The binder covered a mixed surface on ferrous iron transport protein A from a candidate division WOR-3 bacterium: a protruding loop, an exposed β-strand edge, and a partly hydrophobic patch formed by neighbouring helices. Every structure and outcome here came from computation, and no affinity was measured.

Target sequence: MSLDEARIDDVVVVKSINAGQRALRRLMSLGINIGDRVRVLHFGPFKGAILVEDLDSGVKVALGRGLARKIIVEHAKYN

Starting design, an 88-residue minibinder: SFEEEVEELERQWDKLMKEYEYILKNGKPKDRERKLRRIKRQMARLIRRYLKLAAKYYKEKEGKPQPIGFLDKDGKLLFEDEYEEEEQ

Predicted structure:
């Protein structure tokens, strides 16, 4: 599933990022990597912008809907 | 309140998006780019305001500063606390 399909408080694991190299470098520089657990915190006012927290790095990032659609995730199994 | 301020930002955003779409459809080539750039700057201001609100809200909720950035489809990053977009 893509990240933009997740719901508030979902914890998902990033499986792949099908975005351009600039977007990949920016996510990695912010500490968001493939394999990380990400929690959805809030939907922003910008037509489905998604505020997420990377649970492994501790950063919070708002992602535009277009970028979130390119991030492939799975629901985390429970602990 | 956080929710009230976010709702205000959403209303302003929707207004700018309608203006943006109108100019894409109907704008003259020479005027179109300048009008779209002005609207994009205003949209960036709204994004920065939202990020400041969210950082404040989560700082209060979690008790520590929360640097929050925004990434658009192309990987452009907008920060509210430390960064302005650099001019090209």
């Amino acid at each position: 599933m893509s990240l933009d399909e997740a719901r508030i408080d979902d914890v998902v694991v990033v499986k792949s990022i099908n975005a351009g190299q600039r977007a990949l470098r920016r996510l990695m520089s912010l500490g968001i990597n493939i394999g990380d657990r990400v929690r959805v915190l809030h939907f922003g006012p910008f037509k489905g912008a998604i505020l997420v927290e990377d649970l492994d790095s501790g950063v919070k990032v708002a992602l535009g809907r277009g970028l979130a659609r390119k991030i492939i995730v799975e629901h985390a199994k429970y602990n | 309140s956080f929710e009230e301020e976010v709702e205000e930002l959403e209303r302003q955003w929707d207004k700018l998006m309608k203006e943006y779409e109108y100019i894409l459809k109907n704008g003259k080539p020479k005027d179109r780019e300048r009008k779209l750039r002005r609207i994009k700057r205003q949209m960036a201001r709204l994004i920065r305001r939202y990020l400041k609100l969210a950082a404040k809200y989560y700082k209060e909720k979690e008790g520590k500063p929360q640097p929050i950035g925004f990434l658009d489809k192309d990987g452009k990053l907008l920060f509210e606390d430390e960064y302005e977009e650099e001019e090209q």

At the start, the binder's two helices surrounded target H42, P45 and F46. Its first strand paired with the target backbone at A62 and G64, while its second lay beside target R26 and L30. Each candidate was built from the best design so far, the incumbent, and compared with it.

Incorporating Y50I+L71A was predicted to reduce affinity, so the starting design stayed. Binder Y50, in the second helix, had hydrogen-bonded to target H42 and lain against G44, P45 and F46. Binder L71, in the first strand, had nestled among target R26, L27, L63 and L67. The candidate had no reliable bound structure. Both mutations removed bulk, but their effects could not be separated.

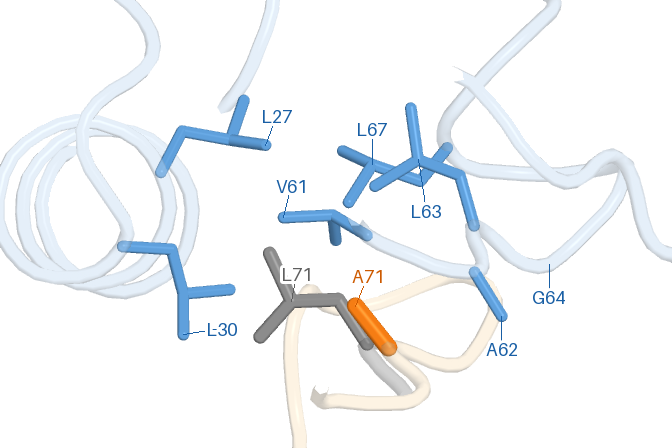
L71A is shown near target L27, L63 and L67, with the old side chain gray, the new one orange and target residues blue. Each close-up shows one of several predicted models, with close polar atoms joined by dashes; the text counts only contacts that most of the models share.

The E10D+F79H variant showed improved predicted binding and became the incumbent. In the binder's first helix, D10 kept the contact with target P45 and added a hydrogen bond to the backbone of F46, perhaps because the shorter side chain placed its carboxylate better. In the binder's second strand, H79 gave up the phenylalanine's contact with target L30. Binder K73 also reached target L67. Neither mutation could be credited alone.

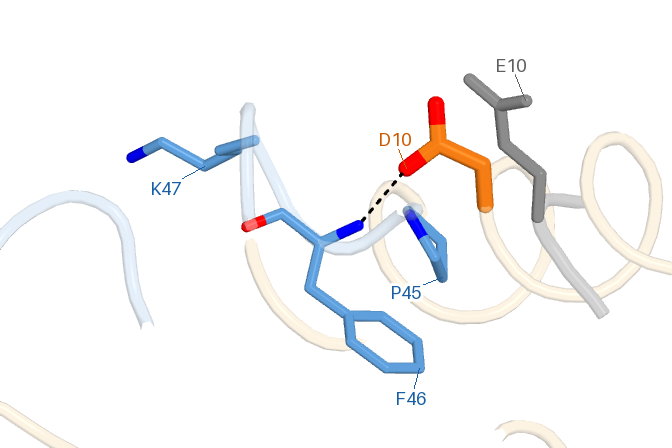
E10D is shown beside target P45, F46 and K47.

Against the target, I47V+L71M was modelled as performing worse than the incumbent and was dropped. Binder V47, in the second helix, still touched target F46, and M71 retained the leucine's neighbours and backbone hydrogen bonds. Binder K73 lost target L67, but the contacts otherwise explained little.

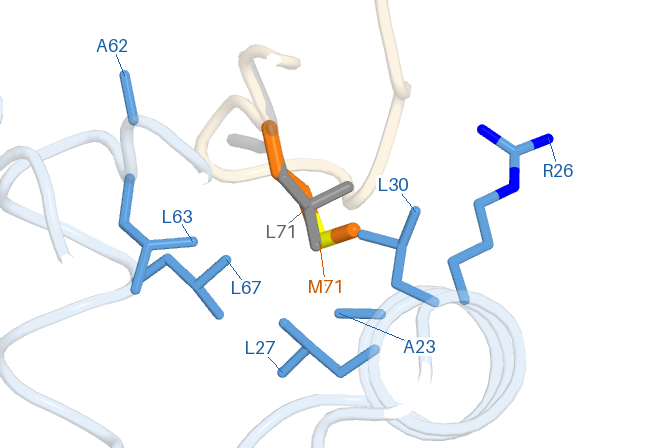
L71M is shown among target R26, L27 and L67.

L71F alone was expected to weaken binding, and the leucine stayed. The ring left target R26, L27 and L67 for L30 and V61, and the backbone hydrogen bond to target G64 disappeared. A broad, rigid ring apparently could not occupy the leucine's space without disturbing the strand pairing.

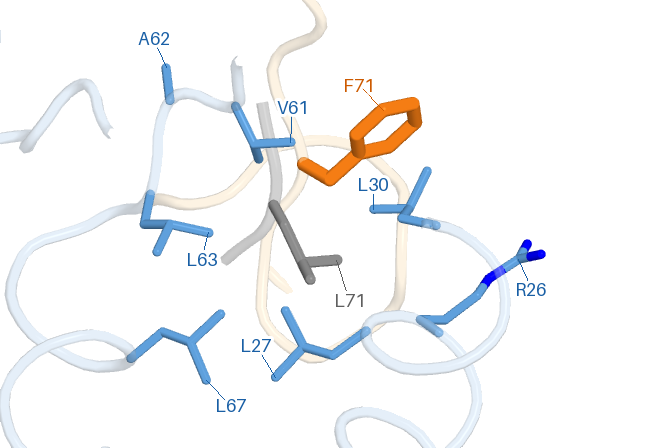
L71F is shown near target L27, L30, V61 and L67.

Put simply, G69S+K73D left the binder sticking about as tightly as before in the prediction, and neither mutation was kept. In the binder's first strand, S69 preserved the backbone bond to target A62 and touched L30. In the following loop, D73 exchanged contact with target L67 for a hydrogen bond to the G66 backbone, while binder F70 lost target G64. Gains and losses may have cancelled.

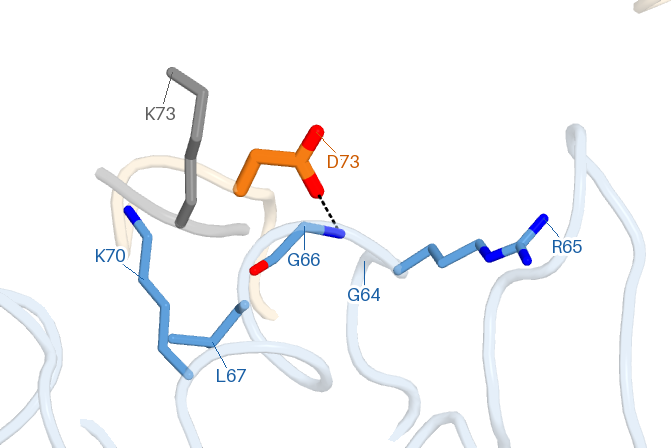
K73D is shown beside target G66 and L67.

Incorporating D10E+L71M lowered the predicted affinity, leaving the incumbent in place. Restoring glutamate at binder position 10 removed the hydrogen bond to the target F46 backbone, and binder L77 lost target L30. M71 again preserved the leucine's contacts. Methionine had now appeared in two losing candidates, though never by itself.

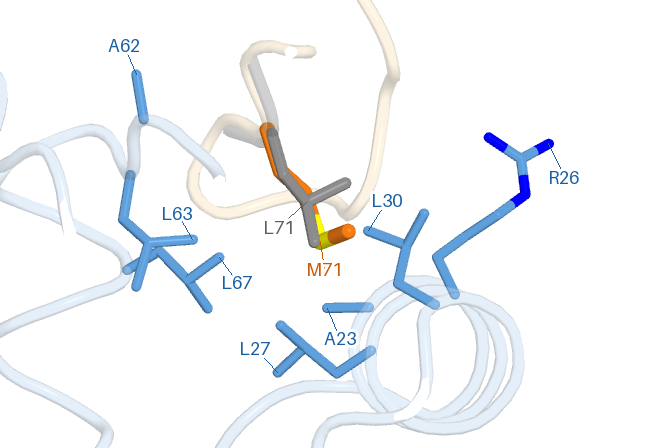
L71M is shown with target R26, L27 and L67 around it.

The L9M+L71Y variant showed greatly reduced binding in the model and was discarded. Binder L9, in the first helix, had touched target F46, but the new complex was too uncertain for contacts to be assigned. Given the phenylalanine result, the still larger tyrosine at binder position 71 was the likelier cause.

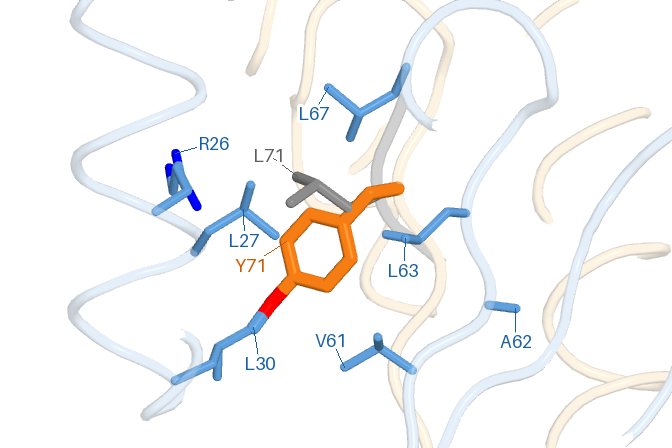
L71Y is shown near target R26, L27 and L67.

G69Q was computed to perform on par with the incumbent and was not adopted. The bond to target A62 survived, while binder L77 shifted from target L30 to R26. Binder position 69 seemed to work mainly through its backbone, with room for a neutral polar side chain.

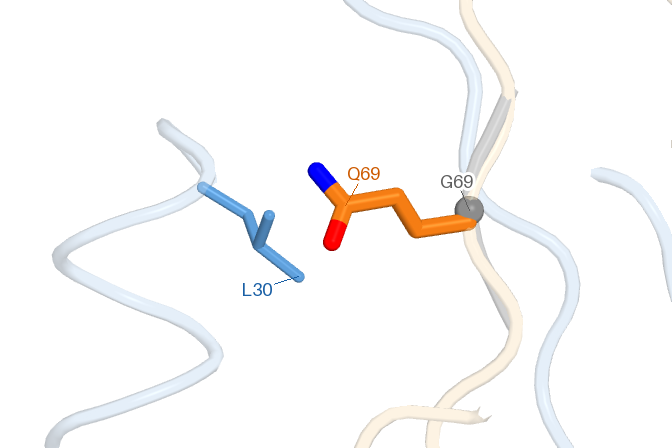
G69Q is shown beside target L30.

L9V+W13F was expected to leave binding essentially as it was, so the incumbent remained. Both smaller side chains in the binder's first helix still met target F46, although binder L46 no longer did. This exposed target ring appeared to accept more than one arrangement of hydrophobic neighbours.

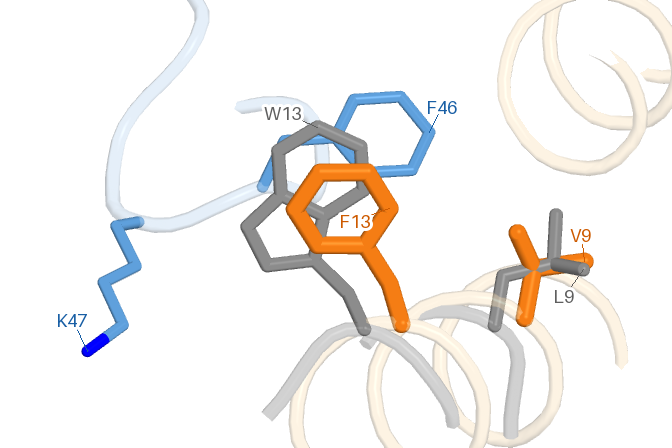
L9V and W13F are shown with target F46 and K47.

I68Y+G69D made the binder stick less tightly in the prediction and was rejected. Binder I68, in the loop before the first strand, had rested on target L51 and K60, whereas tyrosine found no lasting partner. Binder D69 lost the backbone bond to target A62, and binder Y58 and Q66 both lost target K60. The bulky ring, a charge beside hydrophobic target L30 and V61, or both may have displaced this segment.

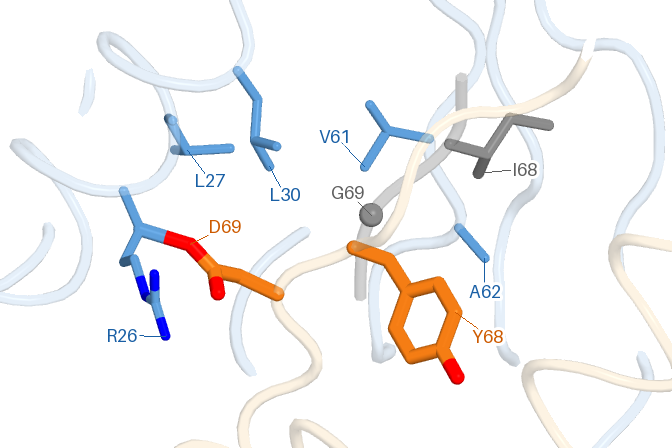
I68Y and G69D are shown near target L30, V61 and A62, with the old binder laid onto the new pose.

Incorporating L46M+L77Q was predicted to reduce affinity, and the pair was set aside. Binder M46, in the second helix, still touched target F46. In the second strand, however, binder Q77 only grazed target R26 and L30, where leucine had lain against L30. A polar amide plausibly covered that hydrophobic surface less well, although other contacts also shifted.

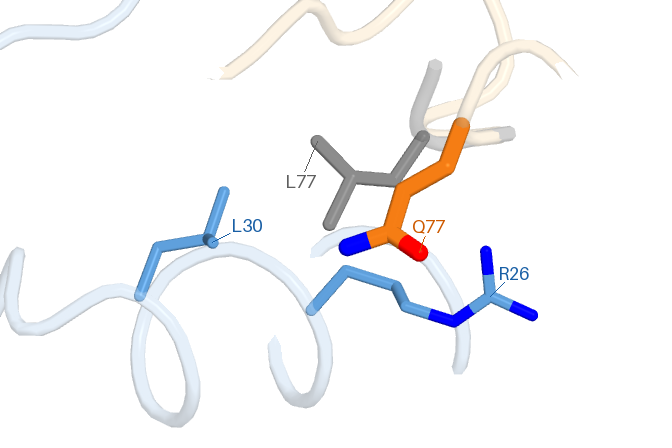
L77Q is shown beside target R26 and L30.

The Y50L variant showed sharply reduced predicted binding, so tyrosine stayed. Binder Y50 had spanned target H42, P45 and F46, and with leucine no dependable bound arrangement emerged. This single mutation established the position's importance in the model. Together with the earlier isoleucine, it suggested that an aliphatic side chain could not replace the tyrosine's flat ring and hydroxyl.

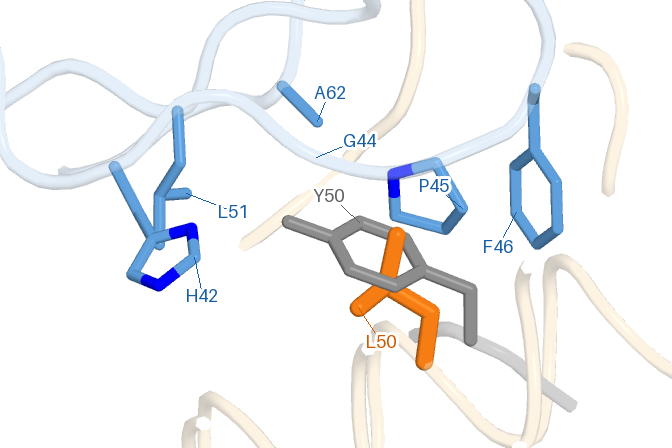
Y50L is shown among target H42, P45 and F46.

Against the target, K15V+G69S performed better than the incumbent in the calculation and replaced it. Binder position 15, in the first helix, had no stable target contact before or after, and S69 kept the backbone bond to target A62. Elsewhere, binder K73 gained target K70 and binder L77 gained target R26. Serine may have steadied the strand, being less flexible than glycine, but it was never tested alone.

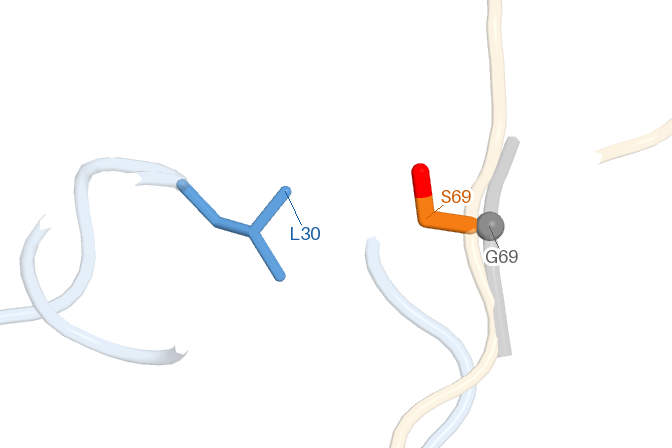
G69S is shown next to target L30.

L71H+L77Q was expected to weaken binding severely and was not retained. Binder H71 kept its backbone bonds but traded target L27 and L67 for L30 and V61, much as phenylalanine had. Binder Q77 hydrogen-bonded to target R26 but lost L30, and binder K73 lost target L67 and K70. The new polar bond apparently could not compensate for the lost hydrophobic packing.

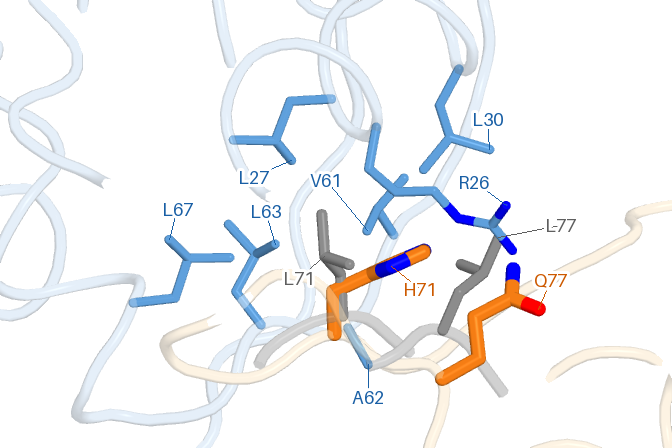
L71H and L77Q are shown with target R26, L27, L30 and L67.

Put simply, L9M+L77Q loosened the binder's predicted grip, and the incumbent stood. Binder M9 only brushed target F46. Binder Q77 again bonded to target R26 at the expense of L30, and the backbone of binder G75 lost its own bond to R26. Every candidate containing Q77 had fared worse, though always with a second mutation present.

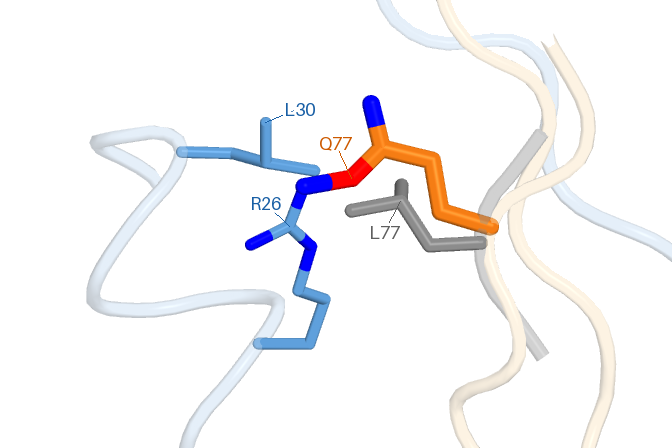
L77Q is shown near target R26 and L30.

Incorporating Y58F was predicted to boost affinity, and the mutation was carried forward. In the binder's second helix, the ring still lay against target L41, L51 and K60. Removing the hydroxyl may have suited this largely nonpolar patch, since a partly buried hydroxyl gives up favorable contact with water. Binder E3 and V6 also gained contacts with target H42, while binder K73 lost target K70 and binder L77 lost target L30.

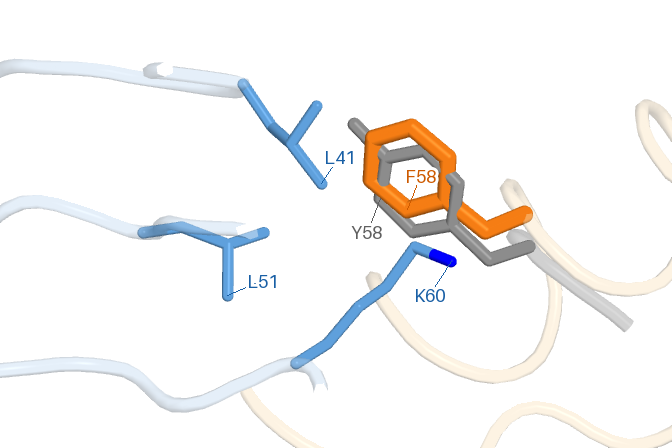
Y58F is shown against target L41, L51 and K60.

The K73D variant showed reduced binding in the prediction, so lysine stayed. Binder D73 hydrogen-bonded to the backbones of target G66 and L67 but no longer lay against L67. Lysine's long hydrocarbon stem may have been worth more than those bonds. In the earlier, neutral pairing, G69S might have masked that cost.

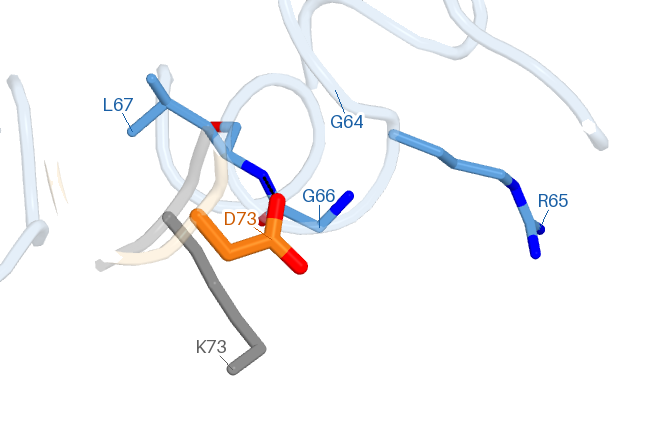
K73D is shown near target G64, G66 and L67.

D14N+K30P was modelled as outperforming the incumbent and took its place. Binder position 14, in the first helix, only skimmed target K47 with either residue, and position 30, in a binder loop, had no persistent target contact. Binder W13 gained target K47, while binder L9 and L46 lost target F46. Proline might have stiffened the loop, but the contacts did not explain the gain.

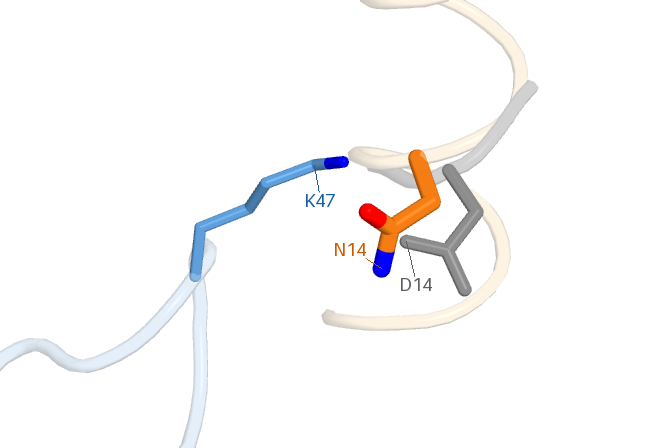
D14N is shown beside target K47.

That candidate was the best overall, carrying E10D+D14N+K15V+K30P+Y58F+G69S+F79H. Its interface was modelled with confidence, and its predicted binding was far better than that of the starting design.

Final design: SFEEEVEELDRQWNVLMKEYEYILKNGKPPDRERKLRRIKRQMARLIRRYLKLAAKYFKEKEGKPQPISFLDKDGKLLHEDEYEEEEQ

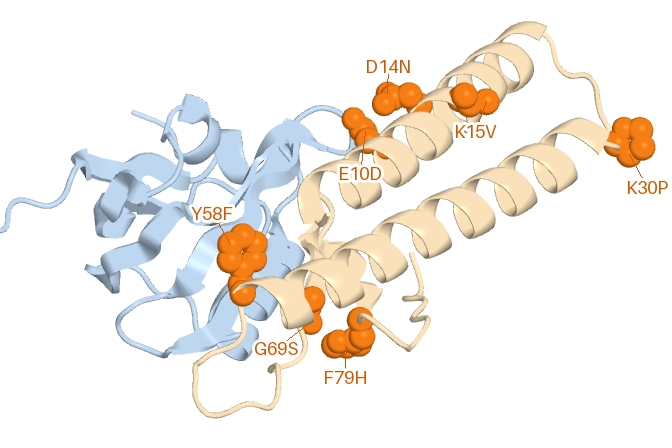
The final complex is shown with the target pale blue, the binder pale orange and side chains that differ from the start as orange spheres.

The predictions favored a binder that held the target's loop and strand edge together. At target H42, P45 and F46, they favored tyrosine at binder position 50, supported by hydrophobic neighbours and, less certainly, an aspartate at position 10 bonding to the loop backbone. Over target L41, L51 and K60, they preferred phenylalanine at binder position 58, with isoleucine retained at 68. Along target A62 and G64, they favored intact backbone pairing, a neutral residue such as serine at binder position 69, and leucine at 71 to fit among target R26, L27 and L67. Lysine at binder position 73 and leucine at 77 completed that side.

The clearest things to avoid were an aliphatic residue at binder position 50 and a ring at 71. Aspartate at 73 also lost when tested alone, while the evidence against methionine at 71, glutamine at 77, tyrosine at 68 and aspartate at 69 came only from paired mutations. Around the target's helices, the predictions repeatedly favored keeping nonpolar contact over trading it for a new hydrogen bond.